Student: The target is a NifU family protein from Fructobacillus: MTNANLDNLYRQVLIDYAKNPHNYQKPLPADAVQVEKYNPSCGDIIQIKAQVVADTIEDISFDGNGCAISMAAASMLTDLLRGETLAGAKELLEKFSAMLVTDEEADPALGELALMQGVRKFPTRMKCATLASHATLAVINQVEEEQ

The starting minibinder is: NSPAERAAQDERAIPAMMKLHKYKQRKYRGELSPGEEAEYRRTLTEMLAVIRDHPDYGILAAILRRA

Modelled complex:
Amino acid sequence: MTNANLDNLYRQVLIDYAKNPHNYQKPLPADAVQVEKYNPSCGDIIQIKAQVVADTIEDISFDGNGCAISMAAASMLTDLLRGETLAGAKELLEKFSAMLVTDEEADPALGELALMQGVRKFPTRMKCATLASHATLAVINQVEEEQ
Amino acid sequence: NSPAERAAQDERAIPAMMKLHKYKQRKYRGELSPGEEAEYRRTLTEMLAVIRDHPDYGILAAILRRA
């Protein structure tokens, strides 16, 4: 997605997610696993909390403070991963990382999260875009270690 | 594609992506009526056809379908 007109629409979508985030501060059961990640470059903080039953993410939420990019990424990522198995979620997180850090085309499985592909043009924003994904991977790893 | 061809392809995609965005936000807020959902689904085939020649068709189509 390299045309300026689509890039402008894409930024509008991210701003709307930042103003009206999805899964933000949604309460989960007390036994849900929570991990917080901090971006020292800009001060963003994202916490991911997930209720995992067997190997399925039954519900997932986020909290924190961040720029529009980190908030939008958290919103779209939590929508994408709700209902996924832990293995499926890890595959999606790997695809998201590959889209951002390599020249690979976005995998269609990412759905709306693929709209963040434009962040590649702005390396200083890369940490904002990946903060929620790093927190989510840490949640998954912690759940798997407790099994 | 030339820059002019790519710009035309992008311009044809903008209405579909705007419809998707409005649909998703209203659906998330619980404001979507049955008529609005039916309209989105009814027009999905047309939206896909309009963008079929877009270089990013695979991603755009997936986004439109998953909504």

All structures and binding outcomes here are predictions, untested by experiment. Does I14->Y in the binder compromise recognition of the target?

Tutor: No, predicted recognition is about the same. Neither version has a reliable placement on the target, so a larger, aromatic side chain in helix 1 brings no evident benefit. The starting design remains our template.

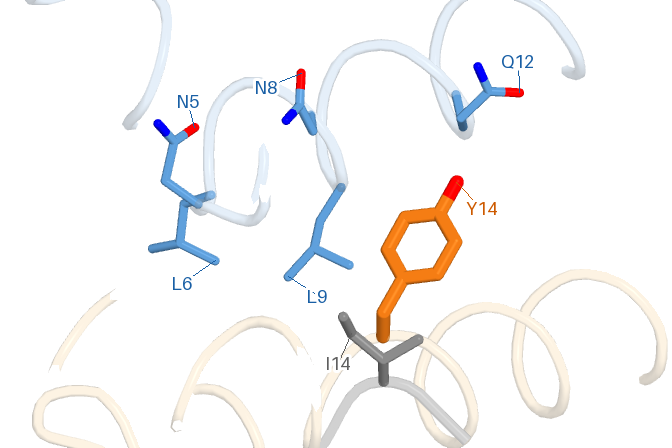
I14->Y, with the old side chain gray, the new one orange, and target residues N5, L6, N8, L9 and Q12 blue. In every panel, a dashed line is a polar contact in that particular model; the discussion ignores those that don't recur across predictions.

Student: Would the design with R6->F and A62->K bind less well than the template?

Tutor: Yes, it is predicted to. Helix 1 loses a positive charge and helix 3 gains one, but there are no trustworthy contacts to explain the decline.

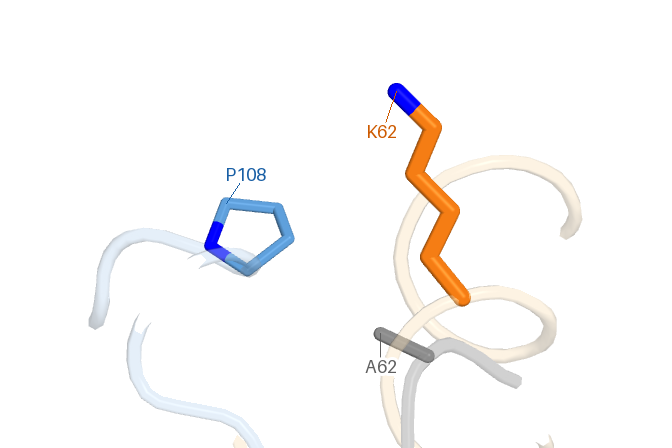
A62->K beside target P108.

Student: Do I14->M, H21->Y and I63->R make the binder stick better?

Tutor: No, modelled binding worsens. Two mutations fall in helix 1, and the third makes a hydrophobic position in helix 3 charged. Docking remains uncertain, as does the cause.

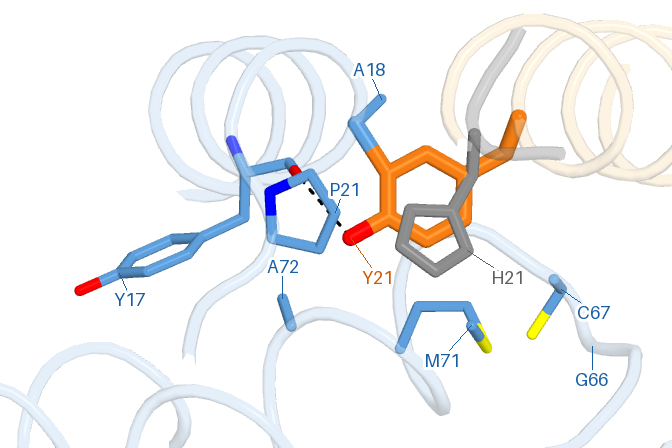
H21->Y near target Y17, P21 and M71, with the old binder laid onto the new pose.

Student: Is it true that the D56->H design binds more poorly?

Tutor: No, it is expected to bind more strongly. The binder now takes a defined position, with H56, in a loop, resting against target L6. A ring plausibly suits that leucine better than a charged carboxylate. This becomes the template.

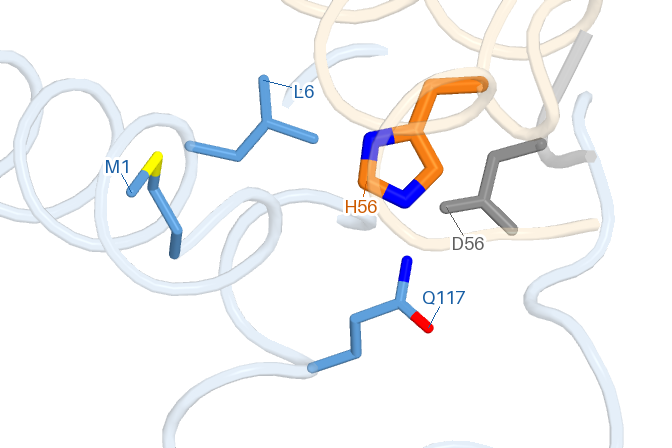
D56->H with target M1, L6 and Q117.

Student: Does combining M18->Q, Y28->S and I59->Y help or hurt?

Tutor: It hurts predicted binding badly, and the placement becomes unreliable. In the template's helix 1, M18 touches target L9, while Y28 lies against target H22 and hydrogen-bonds to the N23 backbone. I59, in helix 3, meets target A114. Disturbing all this packing probably matters, but no single mutation can be blamed.

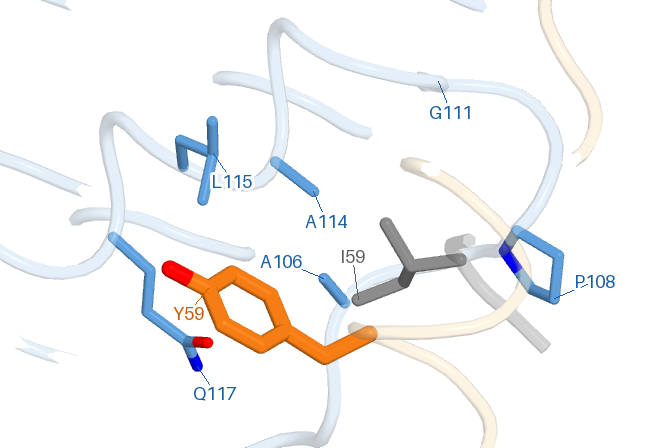
I59->Y with target P108, A114 and L115.

Student: Do R6->E and A62->S compromise recognition?

Tutor: Yes, computed recognition suffers. In the template, R6 only grazes target N3 and A62 sits against target P108; the new design has no dependable pose. Either the charge reversal or the added hydroxyl could be responsible.

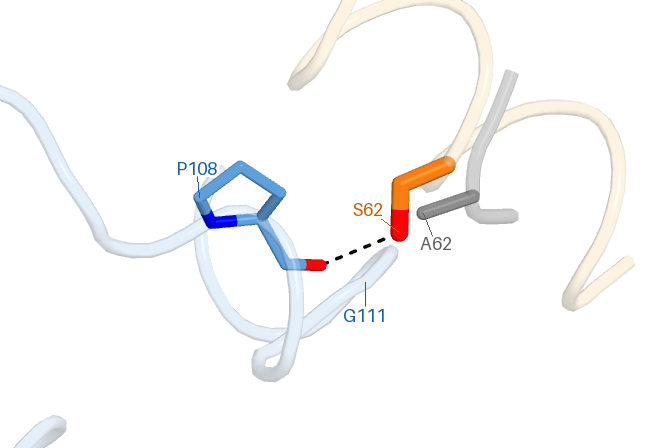
A62->S beside target P108 and G111.

Student: Would the design with I14->F and Y28->S bind less well?

Tutor: Yes, far less well in the prediction, with no clear docking. Binder I14 normally nestles against target N5 and L9, where phenylalanine may fit poorly. The ring that meets target H22 also disappears.

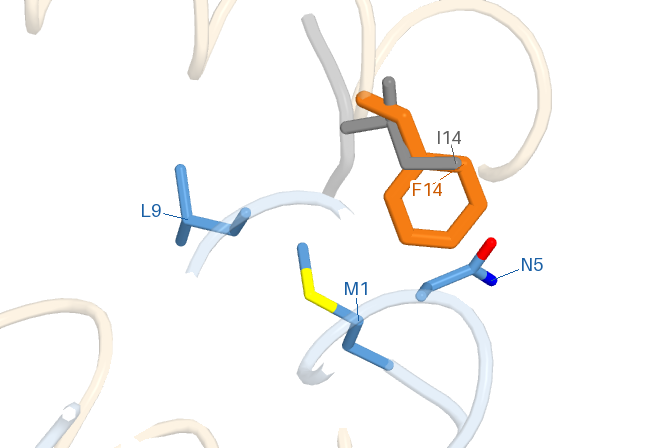
I14->F with target M1, N5 and L9.

Student: Does S2->D make the binder stick better?

Tutor: No, predicted binding is worse, and the pose turns uncertain. S2 lies in the binder's N-terminal loop and has no lasting contact with the target, so the contacts do not explain this.

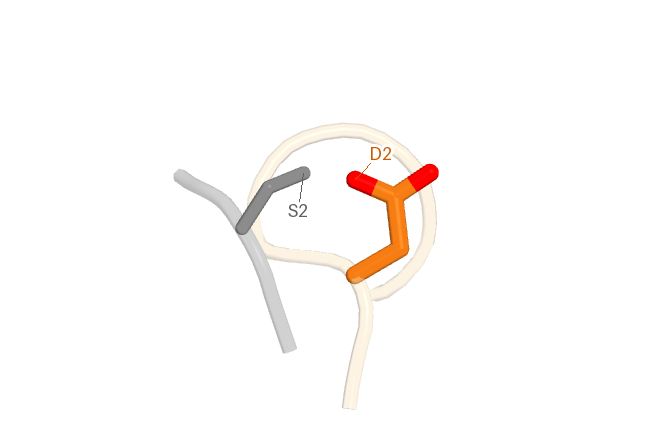
S2->D, with no target residue close enough to draw.

Student: Is it true that Y28->S alone binds more poorly than the template?

Tutor: Yes, modelled binding weakens and the defined placement is lost. Serine is probably too short to replace tyrosine's packing on target H22 or reach the N23 backbone. The earlier combinations containing it fare worse still, suggesting their other mutations add harm.

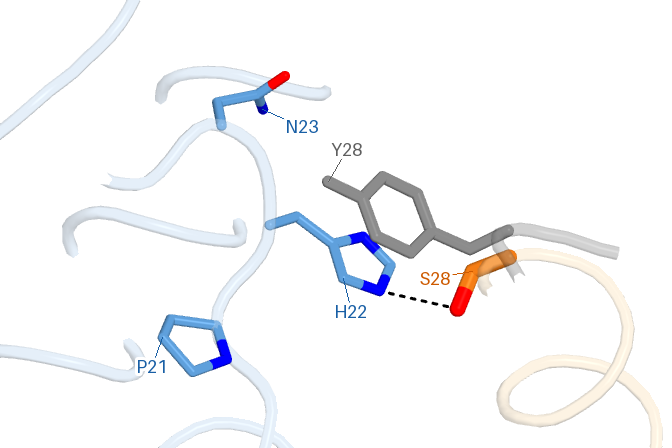
Y28->S with target P21, H22 and N23.

Student: Does K22->R help or hurt?

Tutor: Neither, according to the prediction. This helix 1 position keeps its positive charge, and neither side chain consistently touches the target. The template keeps lysine.

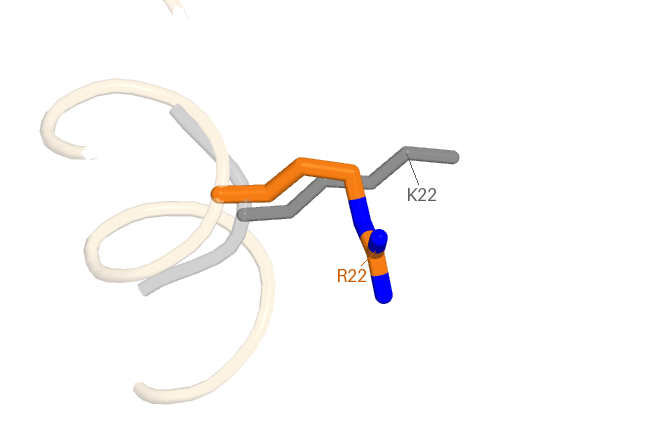
K22->R, with no target residue in drawing range.

Student: Do D10->H and I59->F compromise recognition?

Tutor: Yes, predicted recognition declines. The template has D10, in helix 1, against target T2, and I59 against target A114. Bulkier rings may crowd these spots, though the new pose is too uncertain to tell.

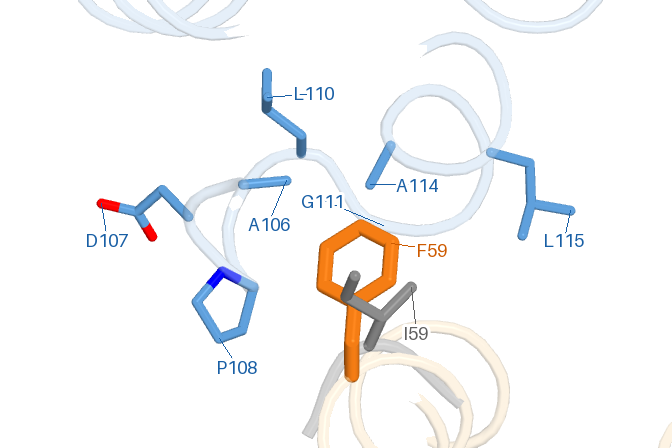
I59->F laid onto the template's pose, near target P108, A114 and L115.

Student: Would the design with D10->I and H56->L bind less well?

Tutor: Yes, it is computed to bind much less well, with no reliable docking. It replaces the residues touching target T2 and L6. Both replacements are hydrophobic, so simply making this region greasier seems unhelpful, although their effects cannot be separated.

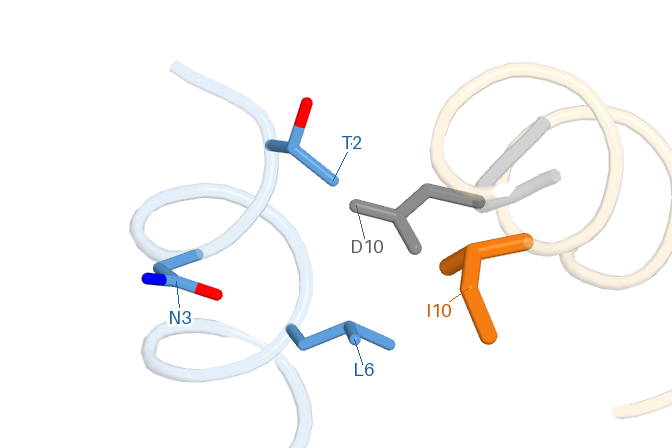
D10->I laid onto the template's pose, near target T2, N3 and L6.

Student: Do N1->S, K22->R and A62->S make the binder stick better?

Tutor: Yes, predicted binding improves. Where alanine only touches target P108, S62 hydrogen-bonds to its backbone, and binder I14 gains packing on target L6. Binder positions 1, in the terminal loop, and 22 still make no steady contact. The hydrogen bond may contribute, but A62->S does poorly alongside R6->E, so credit stays with the combination. All three mutations join the template.

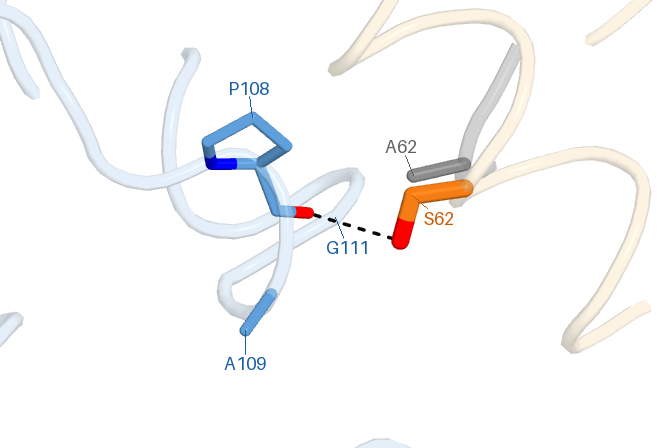
A62->S with target P108, A109 and G111.

Student: Is it true that the A13->Y design binds more poorly?

Tutor: Yes, far more poorly in the model, without a settled pose. Binder A13 has no persistent target contact to lose. Tyrosine might disturb packing around helix 1, but that is conjecture.

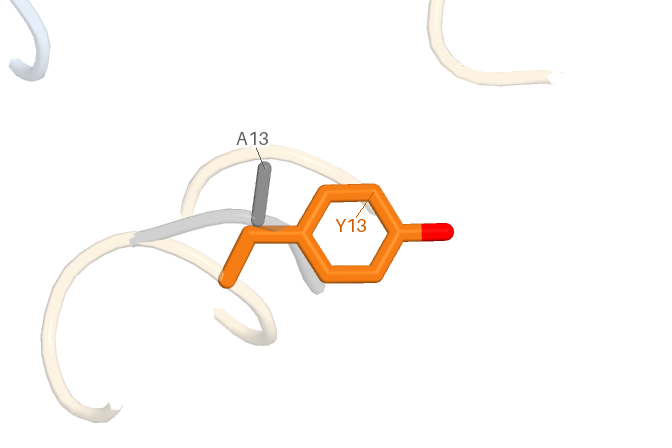
A13->Y, with no target residue near enough to show.

Student: Does D10->Q help or hurt?

Tutor: It hurts predicted binding. In this template, D10 hydrogen-bonds to target N3 and leans on target L6, whereas glutamine only brushes N3. The shorter, charged side chain seems to fit this arrangement better.

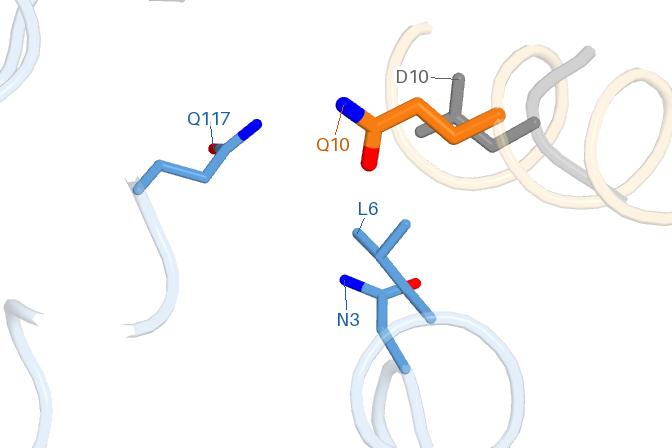
D10->Q near target N3, L6 and Q117, with the old binder laid onto the new pose.

Student: Do M18->P, H21->G and Y28->K compromise recognition?

Tutor: Yes, computed recognition drops sharply, and docking becomes doubtful. The template's H21 packs against target V13 and D16 and hydrogen-bonds to target D16 and E112. Glycine has no side chain to do this, and the partners of target L9 and H22 change too. Proline and glycine may also destabilize helix 1.

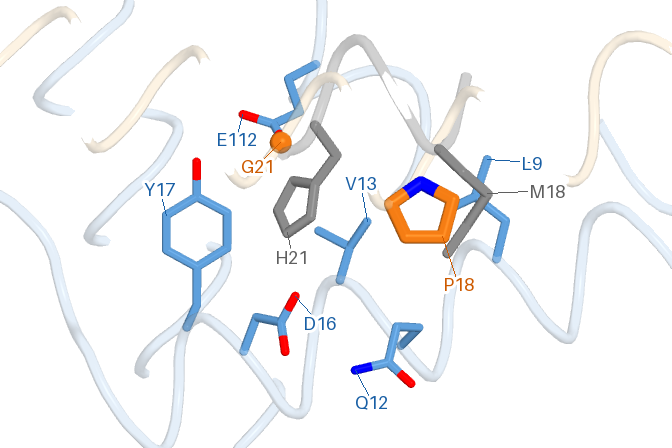
H21->G and M18->P laid onto the template's pose, near target L9, V13, D16 and E112.

Student: Would the design with D10->Q and E39->Y bind less well?

Tutor: No, it is predicted to bind far better, and becomes the template. Q10 gives up aspartate's contacts with target N3 and L6, and position 39, in helix 2, makes no steady target contact before or after. The binder shifts, however: I14 gains target L9, and M18 gains target Q12 and V13. Meanwhile, M17 leaves target L6, and H21 loses its packing on target D16 and its hydrogen bond to target E112. Since D10->Q alone hurts, E39->Y appears to make the difference in this pairing, presumably indirectly.

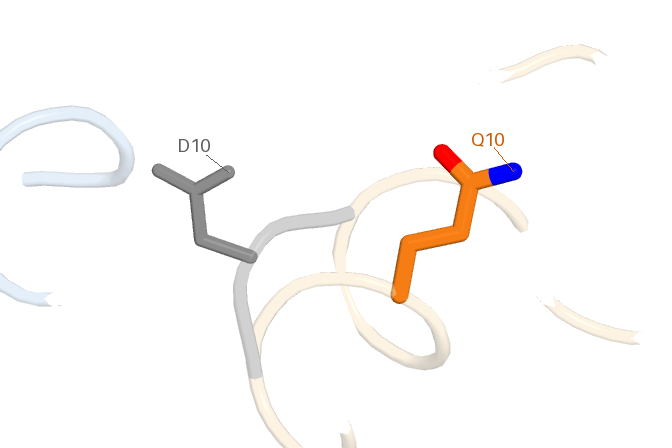
D10->Q, with the old binder laid onto the new pose and no target residue close enough to draw.

Student: Which design is best overall?

Tutor: This last one, which has a confidently modelled interface and is predicted to bind far better than the start. It carries N1->S, D10->Q, K22->R, E39->Y, D56->H and A62->S.

Its sequence is: SSPAERAAQQERAIPAMMKLHRYKQRKYRGELSPGEEAYYRRTLTEMLAVIRDHPHYGILASILRRA

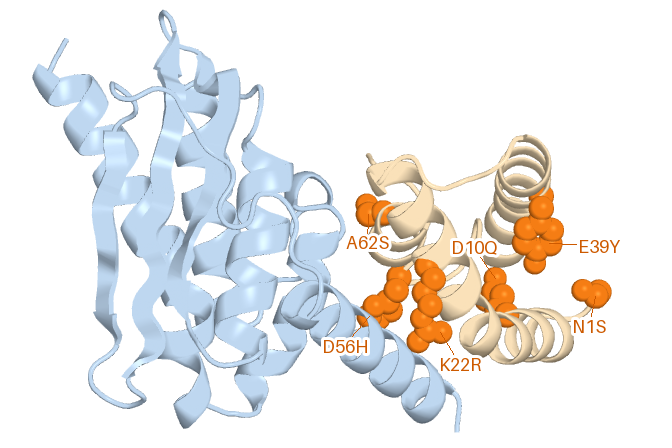
The final complex, with the target pale blue, the binder pale orange and the mutated side chains as orange spheres.

Student: What does this target want from a binder?

Tutor: The predictions favor hydrophobic coverage of the target's helices. Binder I14, M17 and M18 gather around target L9, while I59 and I63 cover target Y10 and L115. Binder L60 and H56 meet target L6, and histidine in place of aspartate at 56 is the only single mutation here that improves predicted binding.

Further along helix 1, they favor polar partners and an aromatic ring. H21 hydrogen-bonds to target D16, Q25 hydrogen-bonds to target Y17 and H22, K24 forms a salt bridge with target E112, and Y28 rests on target H22. In helix 3, the small S62 ends up against target G111 and E112.

They disfavor serine at binder position 28, tyrosine at 13 and aspartate at 2. Aromatics at 59 and helix breakers at 18 and 21 also look risky, though they appear only in combinations. Binder R66 sits near target R82, a possible repulsion that remains untested. Finally, the predictions favor Q10 paired with Y39, although neither steadily touches the target, so positions outside the interface deserve attention too.